# Side-chain swaps in a minibinder against an Advenella Xcc1710-like protein

The binder covered a surface of the Xcc1710-like domain-containing protein from Advenella where helices lie beside strands and loops, and where nonpolar side chains are interspersed with charged ones. All structures and binding effects described here were computed, and none was measured.

Target sequence: MQLQKVERSALNTVTRYGDSHIDVNDVRYENAICFKPEGPITTWPVRKVSDITTQLLELAAGVTARPSSALDFLDDNAPSSYDNAPDILLIGTGAKQVFISPQILAPLLKARIGIECMDSQAAARTYNVLMSEGRNVAVALMLNEDKGND

Starting binder, 63 residues: NPPPPYDSPAAAESVRILFERLSREAARGLPPDEGGFLFSLENPEDRRLLEYFRRLYEYYRRQ

Modelled complex:
């Protein structure tokens, strides 16, 4: 089937990153997005780093927190439990790297999801490398914040 | 307790692969491509990224 060849070659690849857009497989997005090598490109409703919550990181990682057991409630140091966790989540924070509060990262880090923050162009390039090496990676990319500032 | 650097063997392996791939590209000495996705030591941001992942890789080896 010729469509199968196209689908395999269409793993989610960042093909261009600019001041106001992110192109994935030559499809243009003018908003922050998150995705994995396979699956949909999801809108990530983040305009600035201070918008980021643990729940938005969970969305970016493509995971769902599982219901806690009663034993988990009794253990303050119990690891968070997630379905579909990537090995590593890359966060592109726009034109510059901006740090995210450790308290926001902590549930994902306790679940052994690696998290690395960097500027969005670096994140896109790092994602493409890890994706091409067959790694279980997720990425969230913010746009540069000055698009409507002027 | 501050959150530690993550303790994930799978993430550590991804960092190792990334650092080794970027180091091999850096050793080739090629200029950056026009699309901006090839790694090049002529780009200061790429030098910082390589150093960042070098430190992460070494940290994981010491654990």
């Amino acid at each position: 089937m010729q469509l199968q060849k196209v689908e395999r070659s269409a793993l989610n690849t960042v093909t261009r990153y600019g001041d106001s857009h992110i192109d994935v497989n030559d499809v243009r997005y003018e908003n922050a997005i998150c995705f994995k090598p396979e699956g949909p490109i999801t809108t990530w409703p983040v305009r600035k780093v201070s918008d980021i919550t643990t729940q938005l990181l969970e969305l970016a990682a493509g995971v769902t927190a599982r219901p806690s057991s009663a034993l988990d409630f009794l253990d303050d140091n119990a690891p968070s439990s997630y379905d579909n966790a990537p090995d590593i989540l890359l966060i592109g924070t726009g034109a510059k790297q901006v740090f995210i509060s450790p308290q926001i990262l902590a549930p994902l880090l306790k679940a052994r999801i690696g998290i690395e923050c960097m500027d969005s162009q670096a994140a896109a390039r790092t994602y493409n490398v890890l994706m091409s090496e067959g790694r279980n990676v997720a990425v969230a990319l913010m746009l540069n914040e000055d698009k409507g500032n002027d | 307790n501050p959150p530690p650097p993550y303790d994930s063997p799978a993430a550590a392996e991804s960092v190792r692969i990334l650092f080794e791939r970027l180091s091999r590209e850096a050793a080739r000495g090629l200029p950056p491509d026009e699309g901006g996705f090839l790694f090049s030591l002529e780009n200061p941001e790429d030098r910082r990224l390589l150093e960042y992942f070098r430190r992460l890789y070494e940290y994981y080896r010491r654990q």

The binder met this surface with an N-terminal loop, two helices and the loop connecting them. Each design made one swap in the template, meaning the best design up to that point.

## Helix 1 and the connecting loop

The first design, R21A, replaced a helix 1 arginine that lay against target Val129, hydrogen-bonded to Ser132 and formed a salt bridge with Glu133. The variant was predicted to bind the target far better and became the template. Ala21 only grazed target Val129, Leu130 and Glu133, but the whole binder shifted. Its Tyr6 reached target Leu105 and the Ile100 backbone, its Ala10 moved from target Asp87 to Leu109, and its Ser8 left target Arg112. The long arginine may have propped the binder in a poorer pose despite its polar bonds.

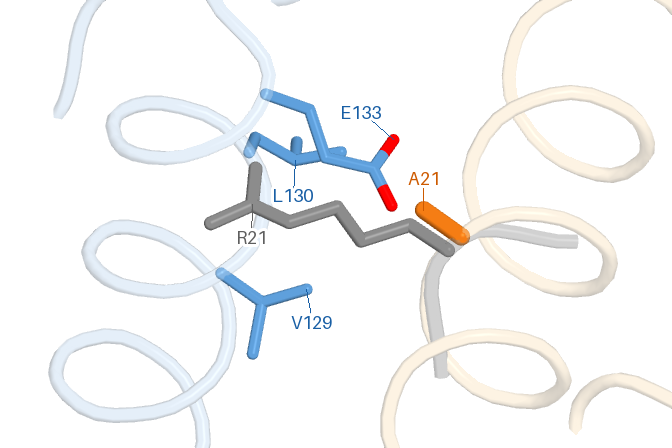
R21A beside target Val129, Leu130 and Glu133, with the old binder laid onto the new pose, the old side chain gray, the new one orange and target residues blue. Each close-up shows one of several predicted models, with close polar atoms joined by dashes; the text follows the consensus of the predictions, so the two can differ.

In the connecting loop, F37V replaced a ring that in this pose lightly touched target Val14, Arg125 and Asn128. Relative to the template, predicted binding was better, and the swap was kept. Val37 settled against target Val14, Thr15 and Arg16, and its backbone bonded to Asn128. The backbones of binder Gly35 and Gly36 gained hydrogen bonds to target Tyr17 and Arg125, respectively, while binder Ala10 left target Leu109. The compact valine probably fitted the target strand more closely.

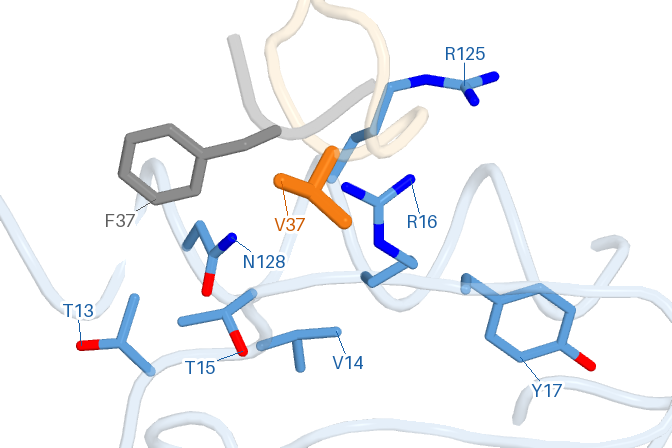
F37V with target Val14, Thr15, Arg16, Tyr17, Arg125 and Asn128.

A21Y put a large ring in place of the alanine that skimmed target Val129, Leu130 and Glu133. With this swap, the modelled association deteriorated sharply, and the template stood. No reliable pose emerged, so no contacts could be assigned. A likely reading is that tyrosine had no room so close to the target helix.

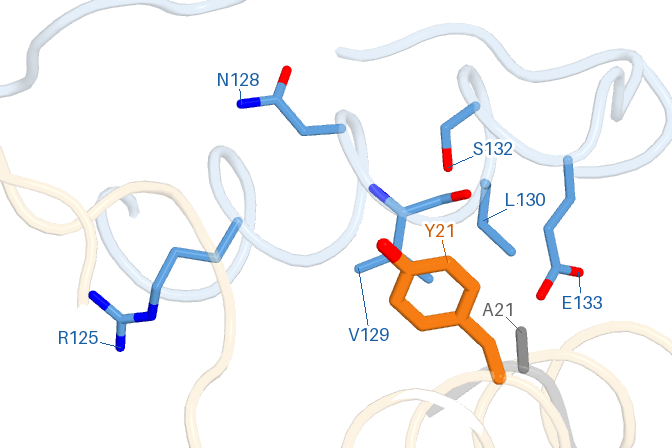
A21Y laid onto the earlier design's pose, near target Val129, Leu130, Ser132 and Glu133.

## Along helix 1

Near the start of the helix, P9Q changed a proline that just reached target Arg112. The swap amounted to a neutral one for predicted binding and was not kept. Gln9 found no lasting partner on the target, suggesting that this position contributed little.

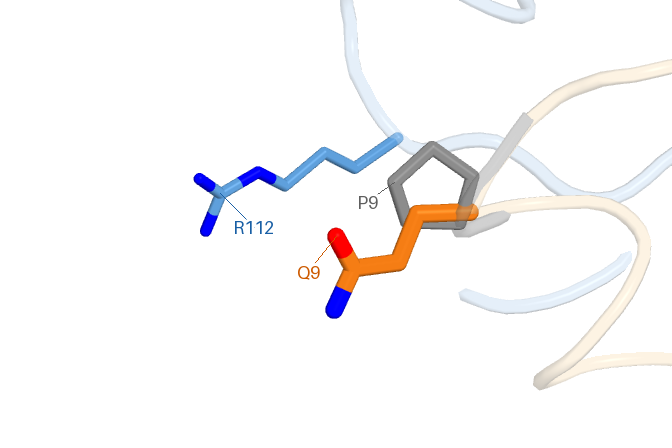
P9Q next to target Arg112.

L18M altered a leucine seated on target Leu90, Glu116 and Leu130. Following the swap, the complex was computed to be about equally stable, and Leu18 stayed. Met18 held those contacts and added target Ile88 and Thr126. Binder Ser8 met target Leu109, while binder Gly36 lost its bond to target Arg125. A flexible nonpolar chain of similar volume apparently filled the site about as well.

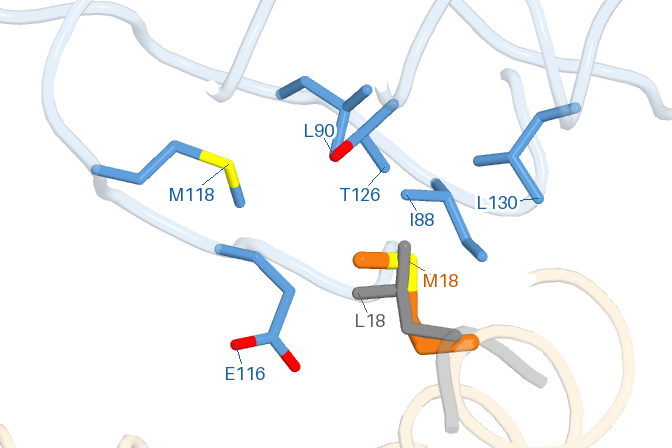
L18M among target Ile88, Leu90, Glu116, Thr126 and Leu130.

One turn along, L22M made the same exchange at a leucine resting on target Val129. After this swap, predicted affinity was lower, and the template was unchanged. Met22 merely brushed target Thr126. The branched shape of leucine may have matched this face of the target helix better than a linear, more mobile chain.

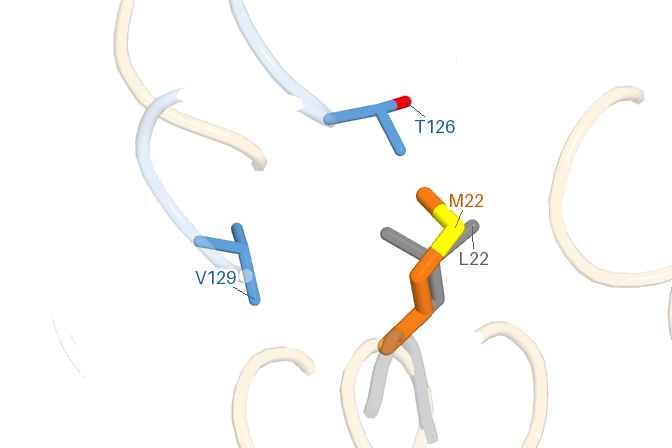
L22M with target Thr126 and Val129.

## The binder's loops

L38Q placed an amide at a connecting-loop leucine in marginal contact with target Arg125. The variant was predicted to bind better and became the template. Gln38 touched Arg125 just as lightly, and binder Gly36 lost its backbone bond to that residue, so the contacts did not explain the gain. A polar side chain may simply have suited a loop position with little target surface to cover.

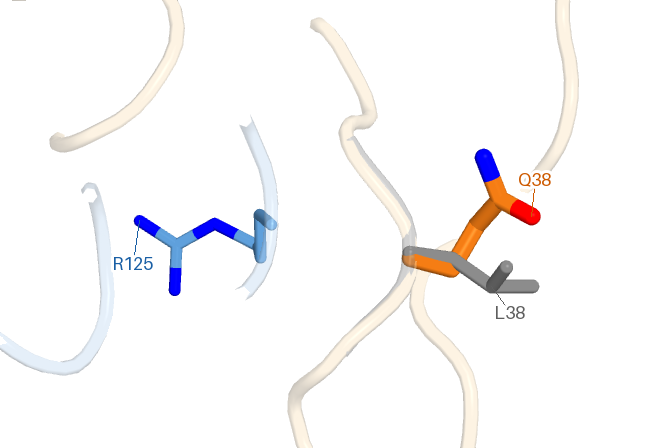
L38Q beside target Arg125.

In the N-terminal loop, Y6K removed a tyrosine that lay on target Phe99 and Leu105 and hydrogen-bonded to the Ile100 backbone. Relative to the template, the design was expected to bind about the same, and it was set aside. Lys6 made no persistent target contact and binder Pro5 left target Phe99, while binder Leu49 gained target Met118. The tyrosine's contacts thus seemed dispensable.

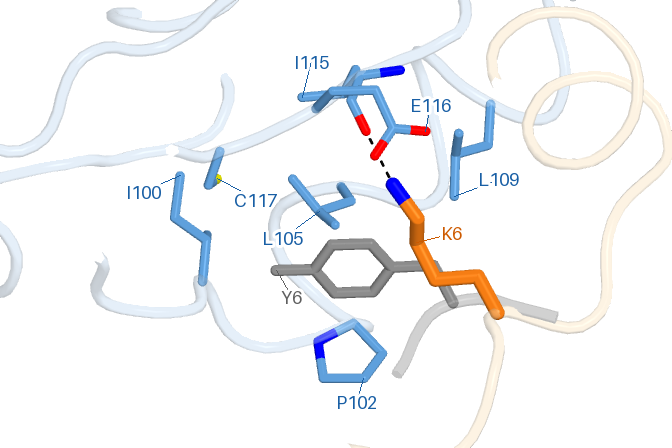
Y6K near target Ile100, Pro102, Leu105 and Leu109.

F39Y added a hydroxyl to a connecting-loop ring at the fringe of target Arg125 and Val129. With it, the modelled association held, and Phe39 remained in the template. Tyr39 sat more firmly on target Val129, and binder Leu49 again reached target Met118. The site appeared to accept either ring.

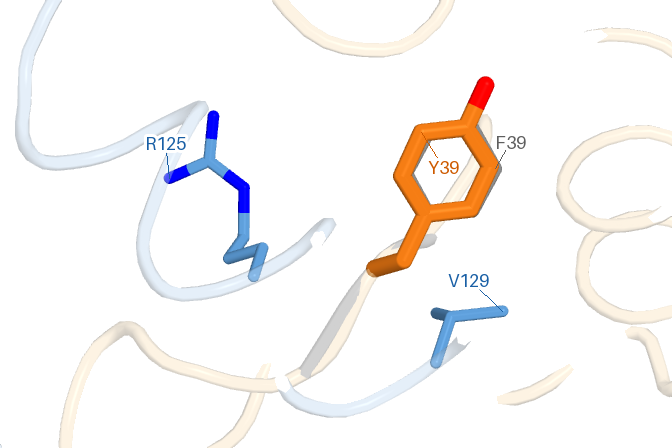
F39Y with target Arg125 and Val129.

## The target-facing side of helix 1

A21R restored the starting arginine in place of the alanine lying just within reach of target Val129, Leu130 and Glu133. This was a large downgrade to predicted binding and was not carried forward. Arg21 regained its hydrogen bond to target Ser132 and its salt bridge with Glu133, and the pose shifted again, moving binder Tyr6 from target Phe99 and Ile100 back to Gly114 and Glu116. Since arginine and tyrosine both fared far worse than alanine, size was probably the deciding property here.

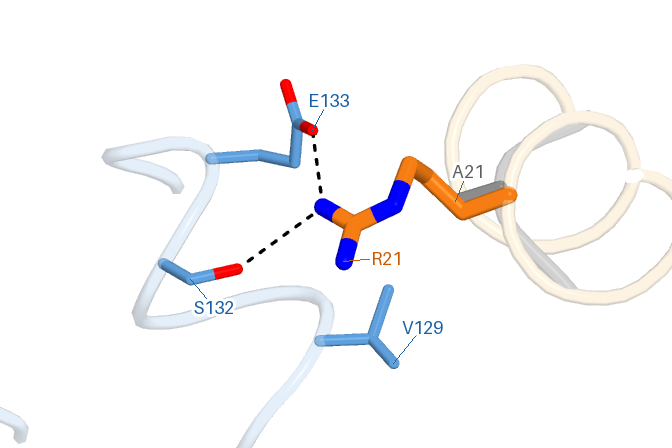
A21R near target Val129, Ser132 and Glu133, with the old binder laid onto the new pose.

L18W introduced an indole where leucine contacted target Leu90, Glu116 and Leu130. Following the swap, the modelled complex was less stable, so leucine was retained. Trp18 added target Ile88 and Ile115, and other contacts appeared, including a hydrogen bond from binder Tyr52 to target Glu116. Binder Ser14, however, lost its own bond to Glu116 and its contact with target Ile88 and Gly114. Unlike methionine, the rigid ring may have been bulky enough to displace this neighbour.

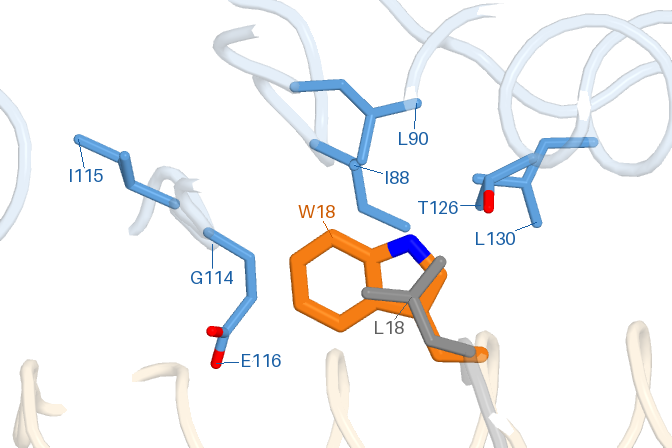
L18W among target Ile88, Leu90, Gly114, Ile115, Glu116 and Leu130.

## The connecting loop and the end of helix 1

V37M lengthened the valine that lay along target Val14, Thr15 and Arg16 and bonded through its backbone to Asn128. Afterward, computed affinity was about the same, and Val37 stayed. Met37 touched target Val14, Thr15 and Ala124. Binder Glu34, Gly35 and Gly36 lost their backbone bonds to target Arg16, Tyr17 and Gln121, respectively, which suggested that those bonds were not essential.

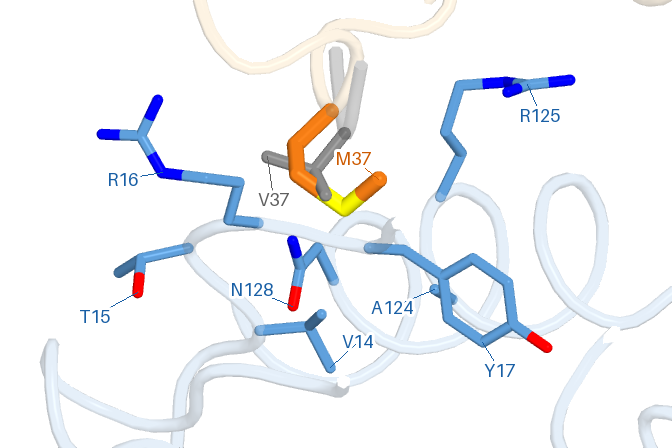
V37M with target Val14, Thr15, Arg16, Ala124 and Asn128.

R24N removed a helix 1 charge that paired with target Glu133 but also sat near the like-charged target Arg135. The variant was predicted to bind about equally and was not adopted. Asn24 kept only a faint contact with Glu133. Losing an attraction and a repulsion together may have left little net change.

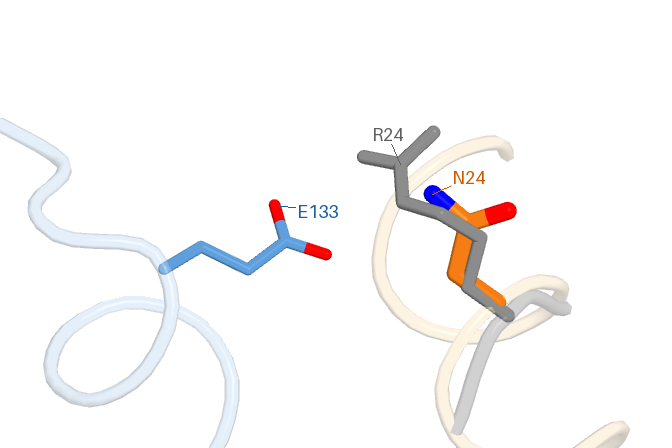
R24N beside target Glu133.

G35E gave an acidic side chain to the loop glycine whose backbone paired with that of target Tyr17. Relative to the template, predicted binding was about the same, and glycine was retained. Glu35 kept the backbone bond and formed a salt bridge with target Arg16. Backbone bonds from binder Glu34 to target Arg16 and from binder Val37 to target Asn128 disappeared, as did the contact of binder Tyr6 with target Phe99, perhaps offsetting the new pair.

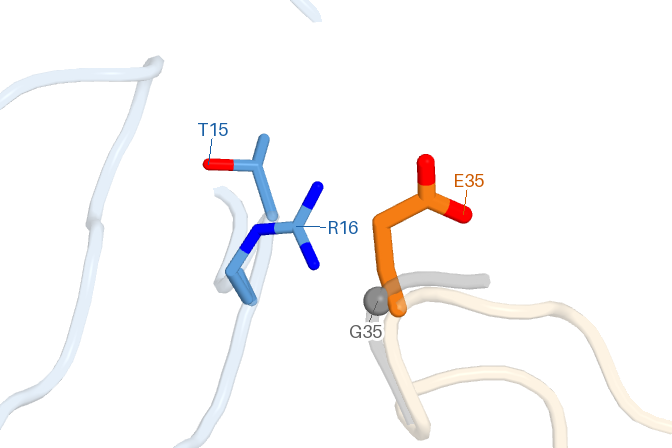
G35E next to target Thr15 and Arg16.

V37Y put an aromatic ring in place of the valine on target Val14, Thr15 and Arg16. With this swap, the modelled association deteriorated, and the template stood. Tyr37 covered the same residues plus target Tyr17, but binder Glu34, Gly35 and Gly36 lost their backbone bonds to the target. Methionine had shed those bonds without penalty, so their loss alone was no explanation. As phenylalanine had also trailed valine, a broad, rigid ring probably fitted poorly here.

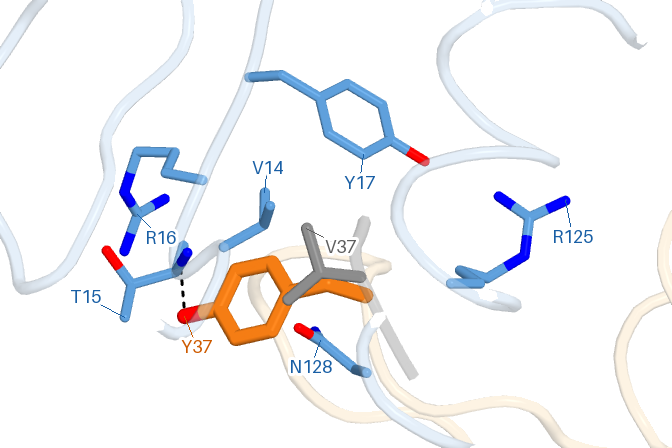
V37Y along target Val14, Thr15, Arg16 and Tyr17.

## The two helices and the N-terminal loop

L22R brought a charge to the helix 1 leucine that, in this template, rested on target Thr126 and Val129. It was a large downgrade to predicted binding, and Leu22 stayed. Arg22 lay against target Thr126 and hydrogen-bonded to it, but no longer covered Val129. That bond probably could not repay the lost nonpolar contact and the cost of drawing a charged group out of water.

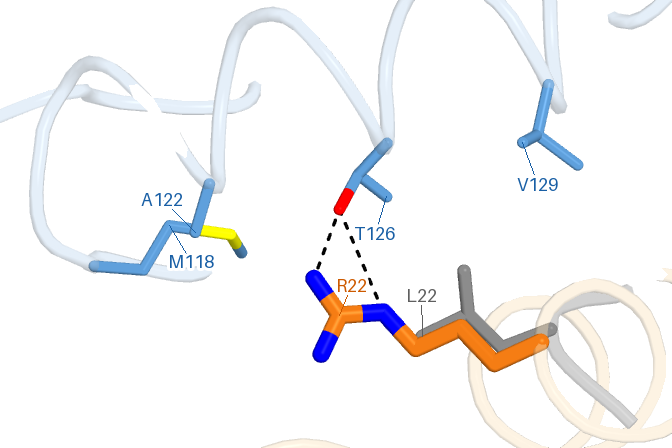
L22R with target Met118, Ala122, Thr126 and Val129.

Y6F took the hydroxyl from the tyrosine that touched target Phe99 and Leu105 and bonded to the Ile100 backbone. Following the swap, the complex was predicted to be about as stable, and the template was unchanged. Phe6 lay on target Pro102 and Leu109 instead. Together with the lysine result, this implied that no particular contact was required of position 6.

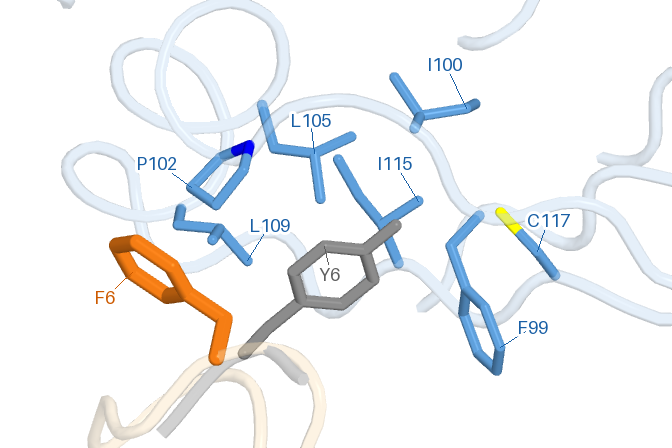
Y6F among target Phe99, Ile100, Pro102, Leu105 and Leu109.

In helix 2, F53H substituted a smaller, more polar ring for one pressed against target Glu116 and Met118. After the swap, expected affinity was about the same, and Phe53 was retained. His53 only skimmed both target residues, so close contact there seemed to matter little.

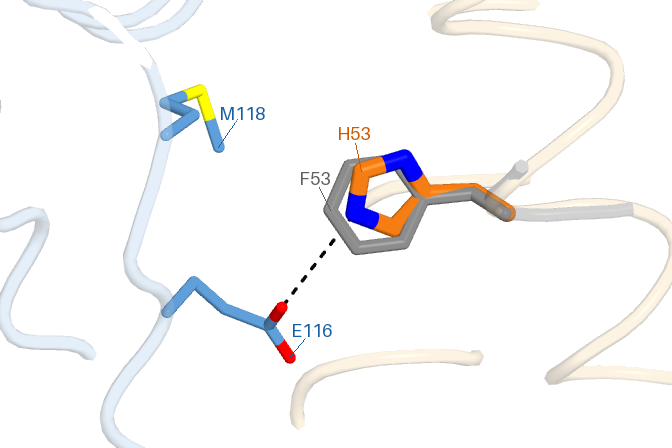
F53H beside target Glu116 and Met118.

## The whole interface

The best design overall carried R21A, F37V and L38Q. It was predicted to bind far better than the starting binder, and its interface was modelled with confidence.

Final sequence: NPPPPYDSPAAAESVRILFEALSREAARGLPPDEGGVQFSLENPEDRRLLEYFRRLYEYYRRQ

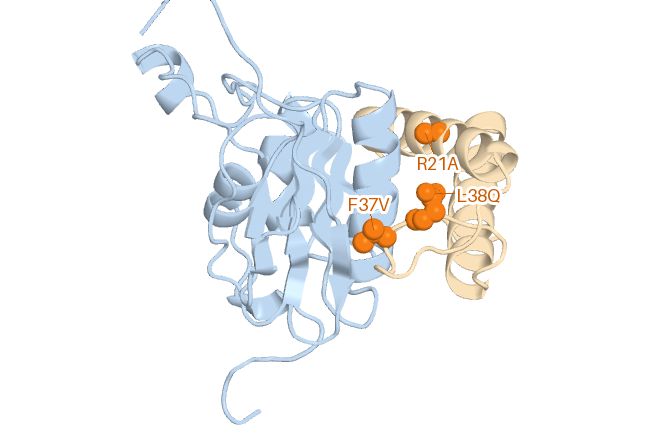
The final complex, with the target pale blue, the binder pale orange and the side chains changed by R21A, F37V and L38Q as orange spheres.

The predictions favored a close, largely nonpolar fit between binder helix 1 and the target surface around Leu90, Thr126, Val129 and Leu130. That meant a small residue, alanine, at binder position 21, leucine at 22, and leucine or methionine at 18. In the connecting loop, they favored a nonaromatic hydrophobic residue, valine or methionine, at position 37 against target Val14 and Thr15, and glutamine over leucine at 38. Binder Ser14 bonded to target Glu116, binder Ile17 lay on target Ile88, and binder Asp46 paired with target Arg125, although no swap tested these positions.

Binder positions 6, 9, 24, 35, 39 and 53 tolerated the swaps tried. The predictions disfavored bulky side chains at 21, arginine or methionine at 22, tryptophan at 18 and aromatic rings at 37, even where such a residue added contacts, a hydrogen bond or a salt bridge.